A histidine stands on a strand of the target, a FeoA domain protein, beside a stretch of leucine, alanine and valine side chains. Its ring can both form hydrogen bonds and rest against nonpolar groups, so a binder can meet it in either way.

Target sequence: MHKEAALSSLSEGGKGSIKSISADGPMRDRLRSLGLIEGCTVECLHKGPSGGIAAYLICGAVIAIRREDADKIIAEICDESQISP

Starting binder, a nanobody: QVQLQESGGGLVQAGGSLRLSCAASGRTSSILTMGWFRQAPGKEREFVATVNWSSGRPVYADFVKGRFTLSRDNAKNMVYLQMNSLKPEDTAVYYCGAIDYDDDYGDGRPKQYWGQGTQVTVSS

Folding the sequences together gives this model.
């Protein structure tokens, strides 16, 4: 039913919750200061034209995250059809 | 470098309609998404709707489905929120928000911009 995948793997409209953040210390601190904590709901709203950046709805806030950072955020995803390869 | 200006708020009876507008000015060539949030008294700001600027694809919060329609005019850098079947619980300050993926300021981080908000009040 539930699957863990990188936040960057969500397609537009994909939903889940933040499970863990494995980014390095400075990036982790920045994300937490923006309100990204374990258990926060997440939805991928839009991806940029090149795929290098996307906007996410995380605990009610819209936050843009570069792909390289989103690769290091693990989300629990309820619907596997929302994961892109 | 992006400025956002909302308009179209006001007082309306339950069941009525309003159309909100948001104009973006300044450096708008790299907007990723643009849309609407709202904040009711005593509550956290919550997502209403956004549009992917390149594709035109909108995303709506679950509570909006069927009542609000988001549209855009790329030539004018405008986003519109048509709000129908308004309820008293829709009363809030509505904020236009935009996210820019250009990193001209040198750190590669996207920039997020907010307007000043427009009040929507729905009376019963």
């Amino acid at each position: 039913m539930h699957k863990e995948a990188a936040l960057s793997s969500l397609s537009e409209g994909g939903k889940g919750s933040i499970k863990s953040i494995s980014a390095d210390g400075p990036m982790r601190d920045r994300l937490r200061s923006l309100g990204l904590i374990e258990g926060c709901t997440v939805e991928c709203l839009h991806k940029g034209p090149s795929g290098g950046i996307a906007a996410y709805l995380i605990c009610g806030a819209v936050i843009a995250i570069r792909r390289e950072d989103a690769d290091k955020i693990i989300a629990e995803i309820c619907d596997e059809s929302q994961i892109s390869p | 470098q992006v400025q956002l200006q909302e308009s179209g708020g006001g007082l309306v009876q339950a069941g009525g309609s309003l159309r909100l507008s948001c104009a973006a000015s300044g450096r708008t060539s790299s907007i990723l998404t643009m849309g609407w949030f709202r904040q009711a008294p005593g509550k956290e700001r919550e997502f209403v709707a956004t549009v992917n600027w390149s594709s035109g694809r909108p995303v709506y919060a679950d509570f909006v489905k069927g009542r609000f329609t988001l549209s855009r005019d790329n030539a004018k850098n405008m986003v519109y929120l048509q709000m129908n079947s308004l309820k008293p619980e829709d009363t809030a300050v509505y904020y236009c928000g935009a996210i820019d993926y250009d990193d001209d300021y040198g750190d590669g981080r996207p920039k997020q911009y907010w307007g000043q908000g427009t009040q929507v009040t729905v009376s019963s």

All structures and binding effects here are computed, not measured, and may be mistaken. Numbering runs sequentially along each chain, not by an antibody scheme.

At the start, that histidine, His46, forms hydrogen bonds with binder Thr33, Thr50 and Asn52, in the binding loops CDR1 and CDR2. The third loop, CDR3, reaches target Pro49, Ile53, Val62 and Ala64. Each trial makes one or more swaps in the running best, initially this nanobody, and only a superior design replaces it.

## Trial 1: Position 110

Problem: What does Pro110His do in CDR3?

Solution: The score is about level, and the starting design stays. Proline touches target Ala64; histidine also reaches Ile63 and hydrogen-bonds to the Ala64 backbone, with no evident benefit.

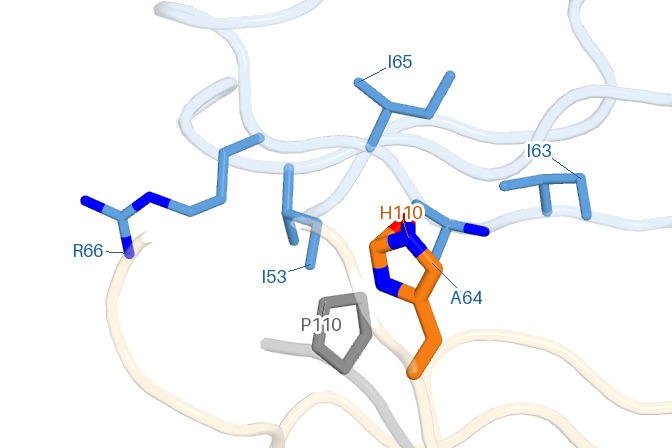
Pro110His is shown with the old side chain gray, the new one orange, and target residues including Ile63 and Ala64 blue. Only one of the repeated predictions is pictured each time, with dashes for its possible hydrogen bonds; the text follows the consensus of the predictions, so the two can differ.

## Trial 2: All three loops

Problem: How does Leu32Phe/Asn52Tyr/Tyr105Phe/Lys111Ile fare, spanning CDR1, CDR2 and CDR3?

Solution: It is predicted to bind more tightly and becomes the running best. Phe32 keeps leucine's contacts with target Ala54 and Ala55 and adds Ile53 and Ala64. Tyr52 gives up asparagine's hydrogen bonds and lies against target His46 and Gly48. From previously unengaged positions, Phe105 makes a backbone hydrogen bond to target Arg66 and Ile111 grazes Val62. Broader nonpolar coverage may explain the gain, but no swap is isolated here.

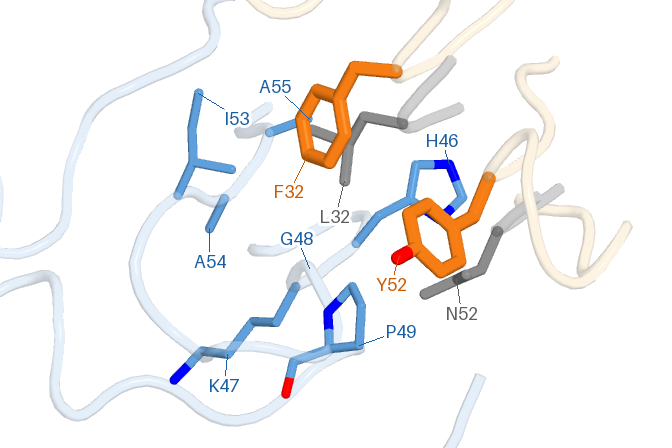
Leu32Phe/Asn52Tyr appears with target His46, Gly48, Ile53, Ala54 and Ala55.

## Trial 3: CDR2 and CDR3

Problem: What follows from Thr50Asn/Tyr101Trp/Asp107Val/Gly108Phe?

Solution: Predicted binding hardly moves, so none is kept. Phe108 reaches target Leu31, Leu34, Ile63 and Ile65, where glycine offers little, and Trp101 extends from Ile53 to Ala64 and Arg66. However, Asn50 loses the hydrogen bond to target His46, and Val107 the salt bridge to Arg30. Gains and losses may cancel.

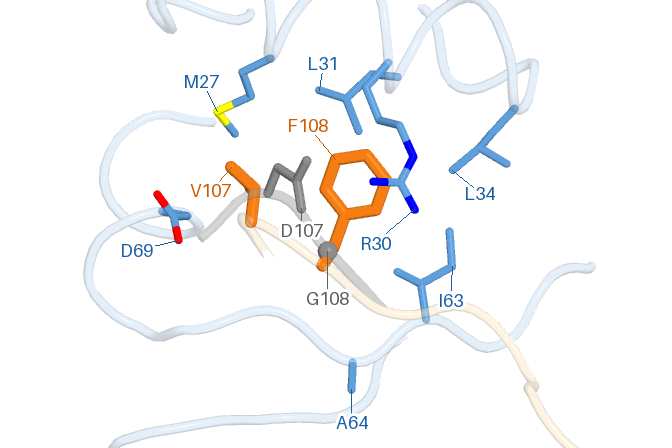
Asp107Val/Gly108Phe is drawn with target Met27, Arg30, Leu31 and Leu34.

## Trial 4: Position 32

Problem: What happens when Phe32Leu restores the original CDR1 residue?

Solution: The design is far inferior by the score, so Phe32 stays. The ring spans target Ile53, Ala54, Ala55 and Ala64, whereas the leucine variant cannot be placed reliably on the target. Its contacts are therefore unknown, but a broad ring plausibly covers these small alanines better than a branched chain does.

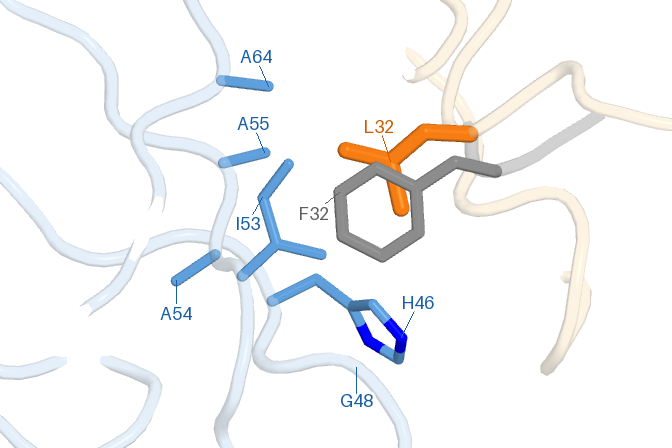
Phe32Leu is shown beside target Ile53, Ala54, Ala55 and Ala64.

## Trial 5: Position 107

Problem: Asp107Phe exchanges a CDR3 charge for a ring; what results?

Solution: Tighter binding is predicted, and Phe107 joins the running best. Aspartate touches target Met27 and forms a salt bridge with Arg30. Phenylalanine loses the bridge but rests against both residues and Pro26, while binder Phe105 settles onto target Ile53 and Ala64. This helix seems to reward nonpolar coverage, which even arginine's long stem can accept. Elsewhere, binder Thr33 replaces Thr50 in hydrogen-bonding to target His46.

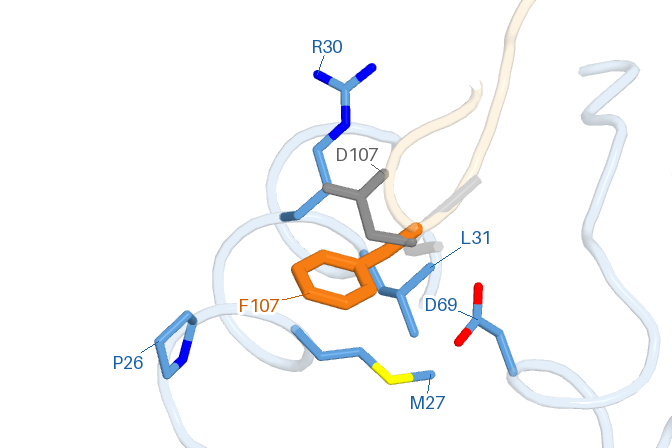
Asp107Phe appears with target Pro26, Met27 and Arg30.

## Trial 6: Mostly CDR3

Problem: How does Val51Phe/Phe107Met/Gly108Ile/Pro110Tyr compare?

Solution: It is predicted to bind more weakly and is dropped. Ile108 gains nonpolar contacts around target Leu31 and Leu34 but loses glycine's backbone hydrogen bond to Arg30. Met107 lets go of target Pro26 and Met27, and binder Phe105 leaves Ile53 and Ala64. Positions 51 and 110 keep their partners. The added bulk may displace CDR3, though no single swap can be blamed.

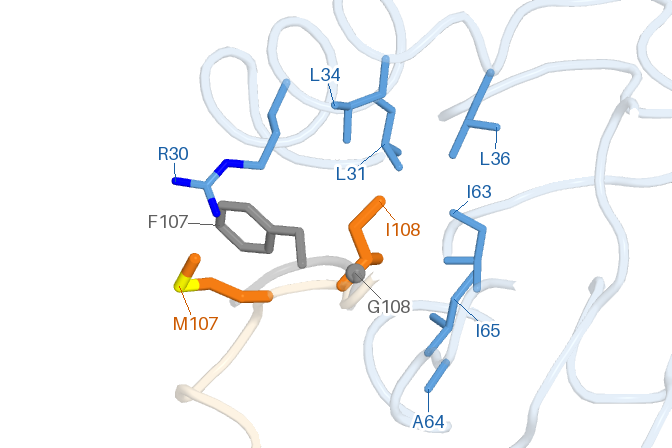
Phe107Met/Gly108Ile is drawn with target Arg30, Leu31, Leu34, Ile63 and Ile65.

## Trial 7: Position 99

Problem: Does Ile99Leu, which moves a side-chain branch in CDR3, matter?

Solution: By the score it is a tie, and Ile99 stays. Both isomers touch target Ala64. New hydrogen bonds from binder Thr50 and Ile111 to the target bring no clear advantage.

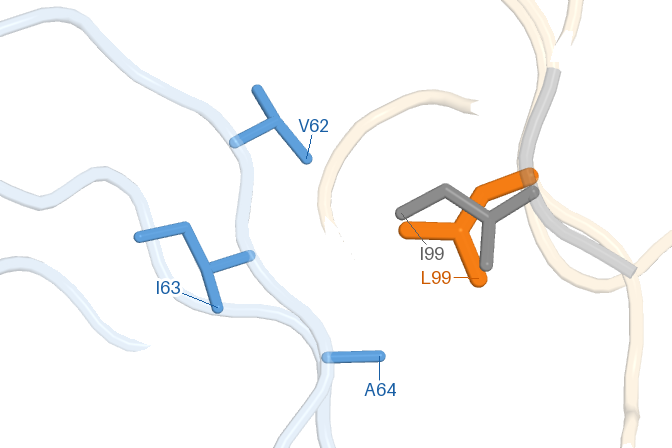
Ile99Leu is shown near target Val62, Ile63 and Ala64.

## Trial 8: Position 110

Problem: What is the effect of Pro110Met in CDR3?

Solution: Predicted binding weakens, so proline remains. Either residue touches target Leu34, but binder Thr33 loses its hydrogen bond to His46. The local contacts do not explain the decline. Proline's rigidity may help the present loop, although histidine is tolerated in the starting design.

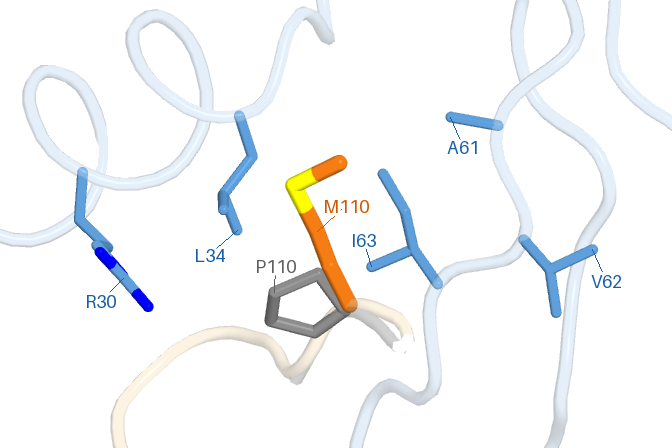
Pro110Met appears with target Leu34, Val62 and Ile63.

## Trial 9: Nonpolar replacements

Problem: Where does Thr50Val/Tyr52Phe/Tyr101Phe/Arg109Trp, in CDR2 and CDR3, leave the design?

Solution: It is about even by the score and is not kept. Trp109 retains arginine's backbone hydrogen bond with target Ala64 and adds packing on Ile53, Ala64 and Arg66. Phe52 shifts from target Gly48 toward Leu45 and Ala55, and Phe101 adds Ala64. Perhaps offsetting this, Val50 leaves target Leu45, and binder Phe32 loses Gly48 and Ala54.

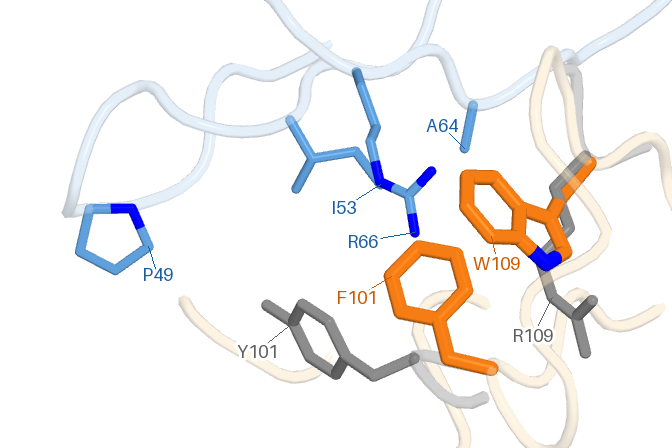
Tyr101Phe/Arg109Trp is drawn with target Pro49, Ile53, Ala64 and Arg66.

## Trial 10: Position 106

Problem: What comes of adding a CDR3 side chain with Gly106Tyr?

Solution: Predicted affinity is essentially unchanged, and glycine stays. Glycine only brushes target Asp69, while tyrosine lies against Arg30 and forms a backbone hydrogen bond to it. The contacts leave unclear why this brings no gain.

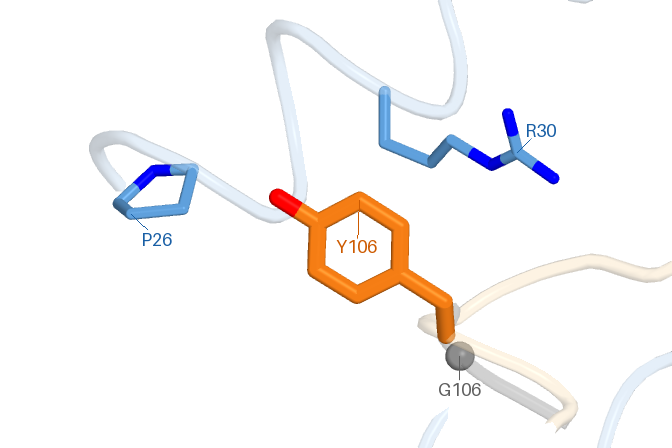
Gly106Tyr is shown beside target Pro26 and Arg30.

## Trial 11: Aromatic positions

Problem: What if Tyr52Leu/Tyr101Arg/Phe105Asp/Phe107Met removes rings from CDR2 and CDR3?

Solution: The score is much the same, and the running best stands. Leu52 still touches target His46, and Met107 holds Met27 and Arg30. Arg101 loses target Ile53, and Asp105 gives up Ile53, Ala64 and Arg66. Compensation may come from binder Thr50 hydrogen-bonding to target His46 and binder Ser54 meeting Pro49.

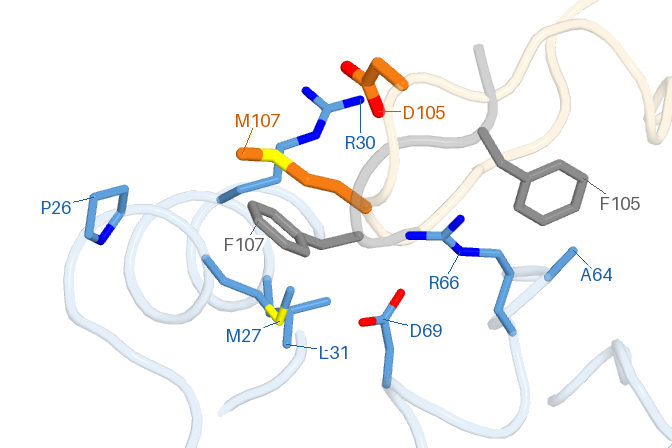
Phe105Asp/Phe107Met appears with target Met27, Arg30, Ala64 and Arg66.

## Trial 12: Position 101

Problem: How does Tyr101Val, a smaller side chain in CDR3, perform?

Solution: It is neither superior nor inferior by the score, so tyrosine remains. Valine reaches target Ile53 too, suggesting that this contact needs no ring.

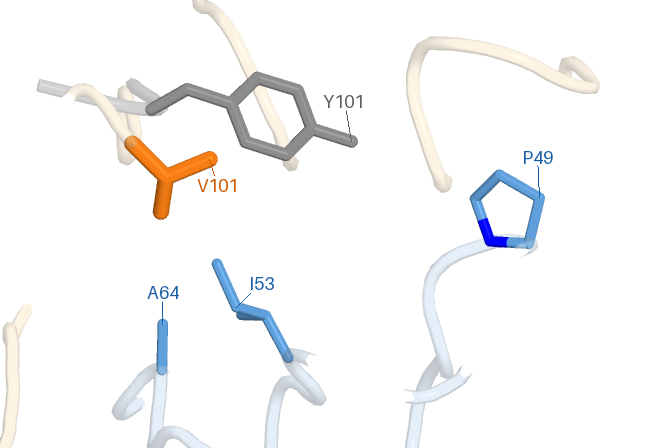
Tyr101Val is drawn with target Pro49, Ile53 and Ala64.

## Trial 13: Size and charge

Problem: What does Tyr52Gly/Asp103Asn/Phe105His/Gly108Arg do across CDR2 and CDR3?

Solution: It is predicted to bind far more weakly and is discarded. Gly52 offers a backbone hydrogen bond to target His46 in place of the ring's packing. His105 loses target Ile53, Ala64 and Arg66, and Asn103 a faint touch on Arg66. Arg108 abandons the hydrogen bond to target Arg30 and meets Leu34, possibly bringing charge into a nonpolar patch. The salt bridge from binder Asp62 to target Lys15 also goes. Any of these may contribute.

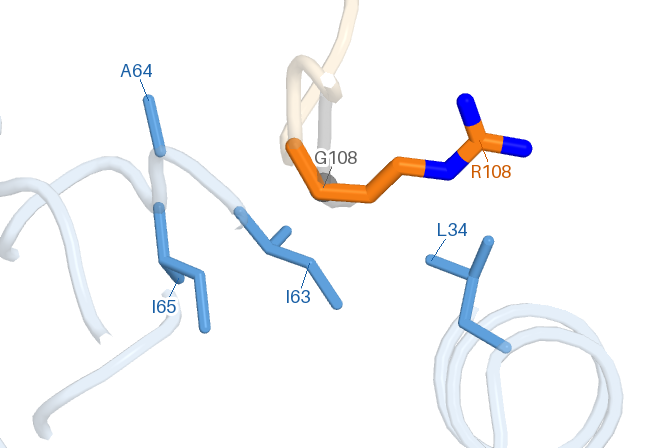
Gly108Arg is shown with target Leu34, Ile63, Ala64 and Ile65.

## Trial 14: Position 57

Problem: What changes with Arg57Asn in CDR2?

Solution: Predicted binding holds steady, and arginine is retained. Its salt bridge with target Glu12 disappears, and asparagine finds no lasting partner. The bridge may be worth little because water competes for both charges.

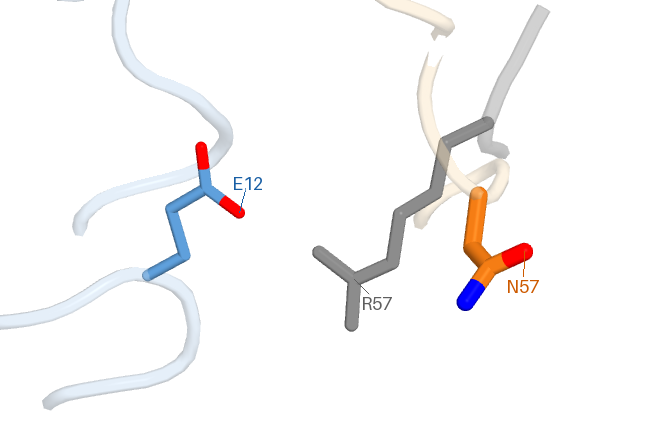
Arg57Asn appears beside target Glu12.

## Trial 15: Position 101

Problem: How does the flexible side chain of Tyr101Met fare in CDR3?

Solution: The designs are comparable by the score, so the swap is not kept. Methionine, like tyrosine and valine, touches target Ile53, which appears undemanding about this partner's shape.

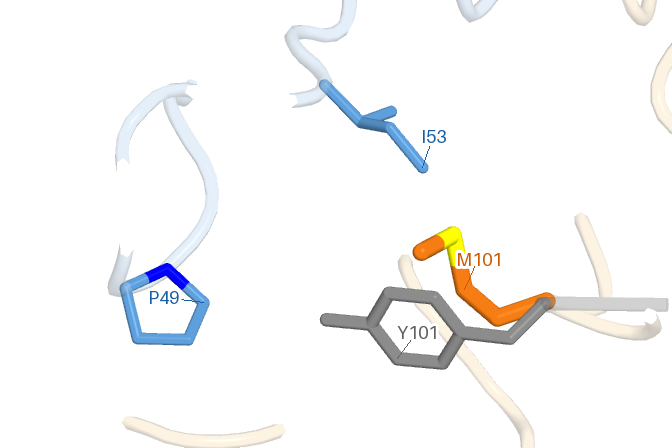
Tyr101Met is drawn with target Pro49 and Ile53.

## Trial 16: Position 52

Problem: What happens when Tyr52Arg adds a charge to CDR2?

Solution: Similar binding is predicted, and Tyr52 stays. Arginine still lies against target His46, trading the Gly48 contact for a hydrogen bond to the Lys47 backbone. Binder Arg57 loses its bridge to target Glu12. The new side chain's long stem may stand in for the ring.

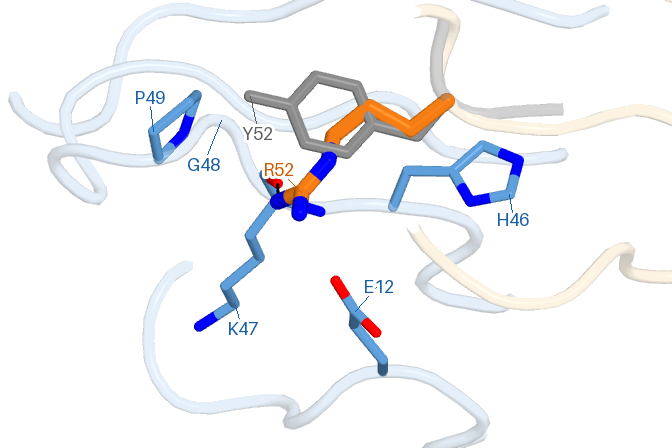
Tyr52Arg is shown with target Glu12, His46, Lys47 and Gly48.

## Trial 17: CDR2 and CDR3

Problem: What is the outcome of Tyr52Phe/Ile99Leu/Tyr101Gly/Phe105Leu?

Solution: The score barely shifts, leaving the running best in place. Phe52 keeps target His46, Leu99 keeps Ala64, and Leu105 covers phenylalanine's partners plus Ile65. Gly101 loses target Ile53, further suggesting that binder position 101 contributes little.

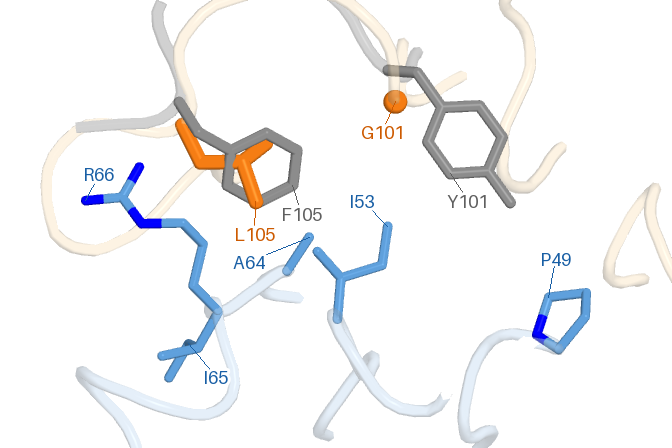
Tyr101Gly/Phe105Leu appears with target Ile53, Ala64, Ile65 and Arg66.

## Trial 18: Position 33

Problem: Thr33Val replaces a CDR1 hydroxyl with a methyl; what follows?

Solution: The design is superior by the score and becomes the running best. Valine gives up threonine's hydrogen bond to target His46 but stays against that residue and adds Ala55. Binder Thr50 now hydrogen-bonds to the histidine. Since that also occurs in trials without a gain, the improved nonpolar fit is the likelier cause.

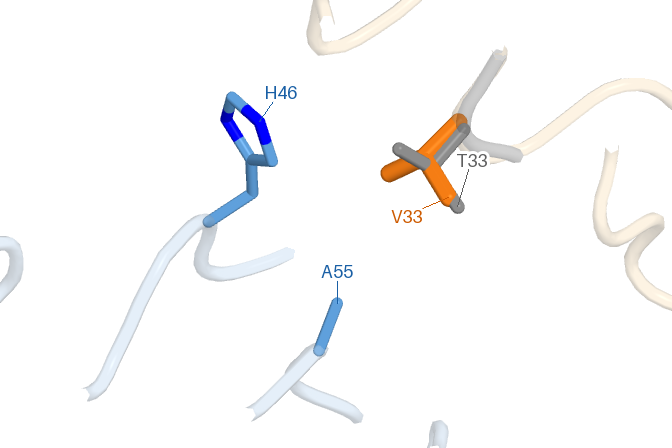
Thr33Val is drawn with target His46 and Ala55.

## Trial 19: Position 99

Problem: With Val33 in place, what does Ile99Leu do in CDR3?

Solution: Predicted binding is again about equal, and isoleucine stays. Both residues touch target Ala64. Binder Phe32 slips off target Ala64, and binder Val33 off Ala55, at no clear cost.

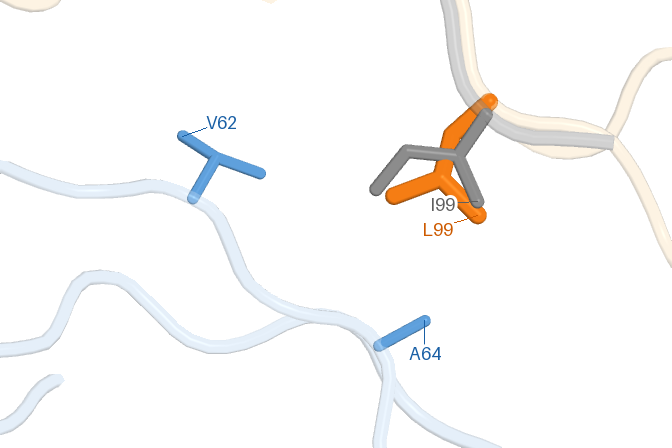
Ile99Leu is shown beside target Val62 and Ala64.

## The resulting design

The overall best carries Leu32Phe/Thr33Val/Asn52Tyr/Tyr105Phe/Asp107Phe/Lys111Ile, from trials 2, 5 and 18. It is predicted to bind far more tightly than the start, and its interface is modelled with confidence.

Final sequence: QVQLQESGGGLVQAGGSLRLSCAASGRTSSIFVMGWFRQAPGKEREFVATVYWSSGRPVYADFVKGRFTLSRDNAKNMVYLQMNSLKPEDTAVYYCGAIDYDDDFGFGRPIQYWGQGTQVTVSS

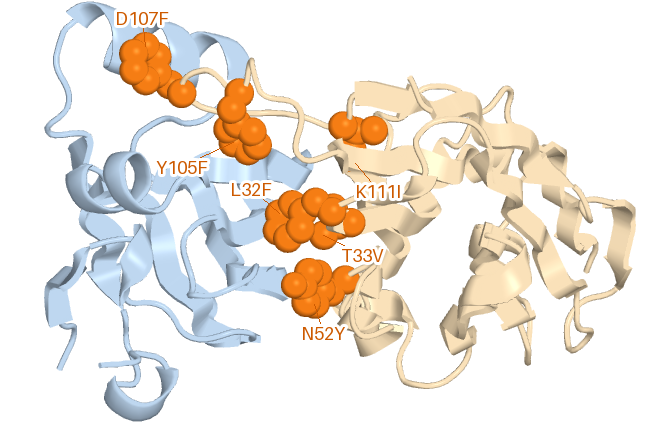
The whole final complex shows the target in pale blue and the binder in pale orange, with side chains changed from the start as orange spheres.

## What this target wants

The predictions favor nonpolar coverage of both the target's strands and its helix. The clearest evidence supports binder Phe32 across target Ile53, Ala54, Ala55 and Ala64, binder Val33 against target His46 and Ala55, and binder Phe107 against target Pro26, Met27 and Arg30.

Around these, binder Thr50 hydrogen-bonds to target His46, while position 52 can cover it with a ring or another sizeable side chain. Binder Phe105 adds packing but seems replaceable, and the Arg109 backbone pairs with that of target Ala64. Framework Phe37 and Phe47 cover target Val62, and framework Asp62 pairs with target Lys15, though no swap tests them. Binder positions 57, 101 and 106 tolerate the changes tried, and 99 accepts leucine.

The predictions disfavor leucine at binder position 32 and methionine at 110. Less certainly, because the evidence comes from combined swaps, they disfavor glycine at 52 and isoleucine or arginine in place of Gly108, whose backbone hydrogen-bonds to target Arg30.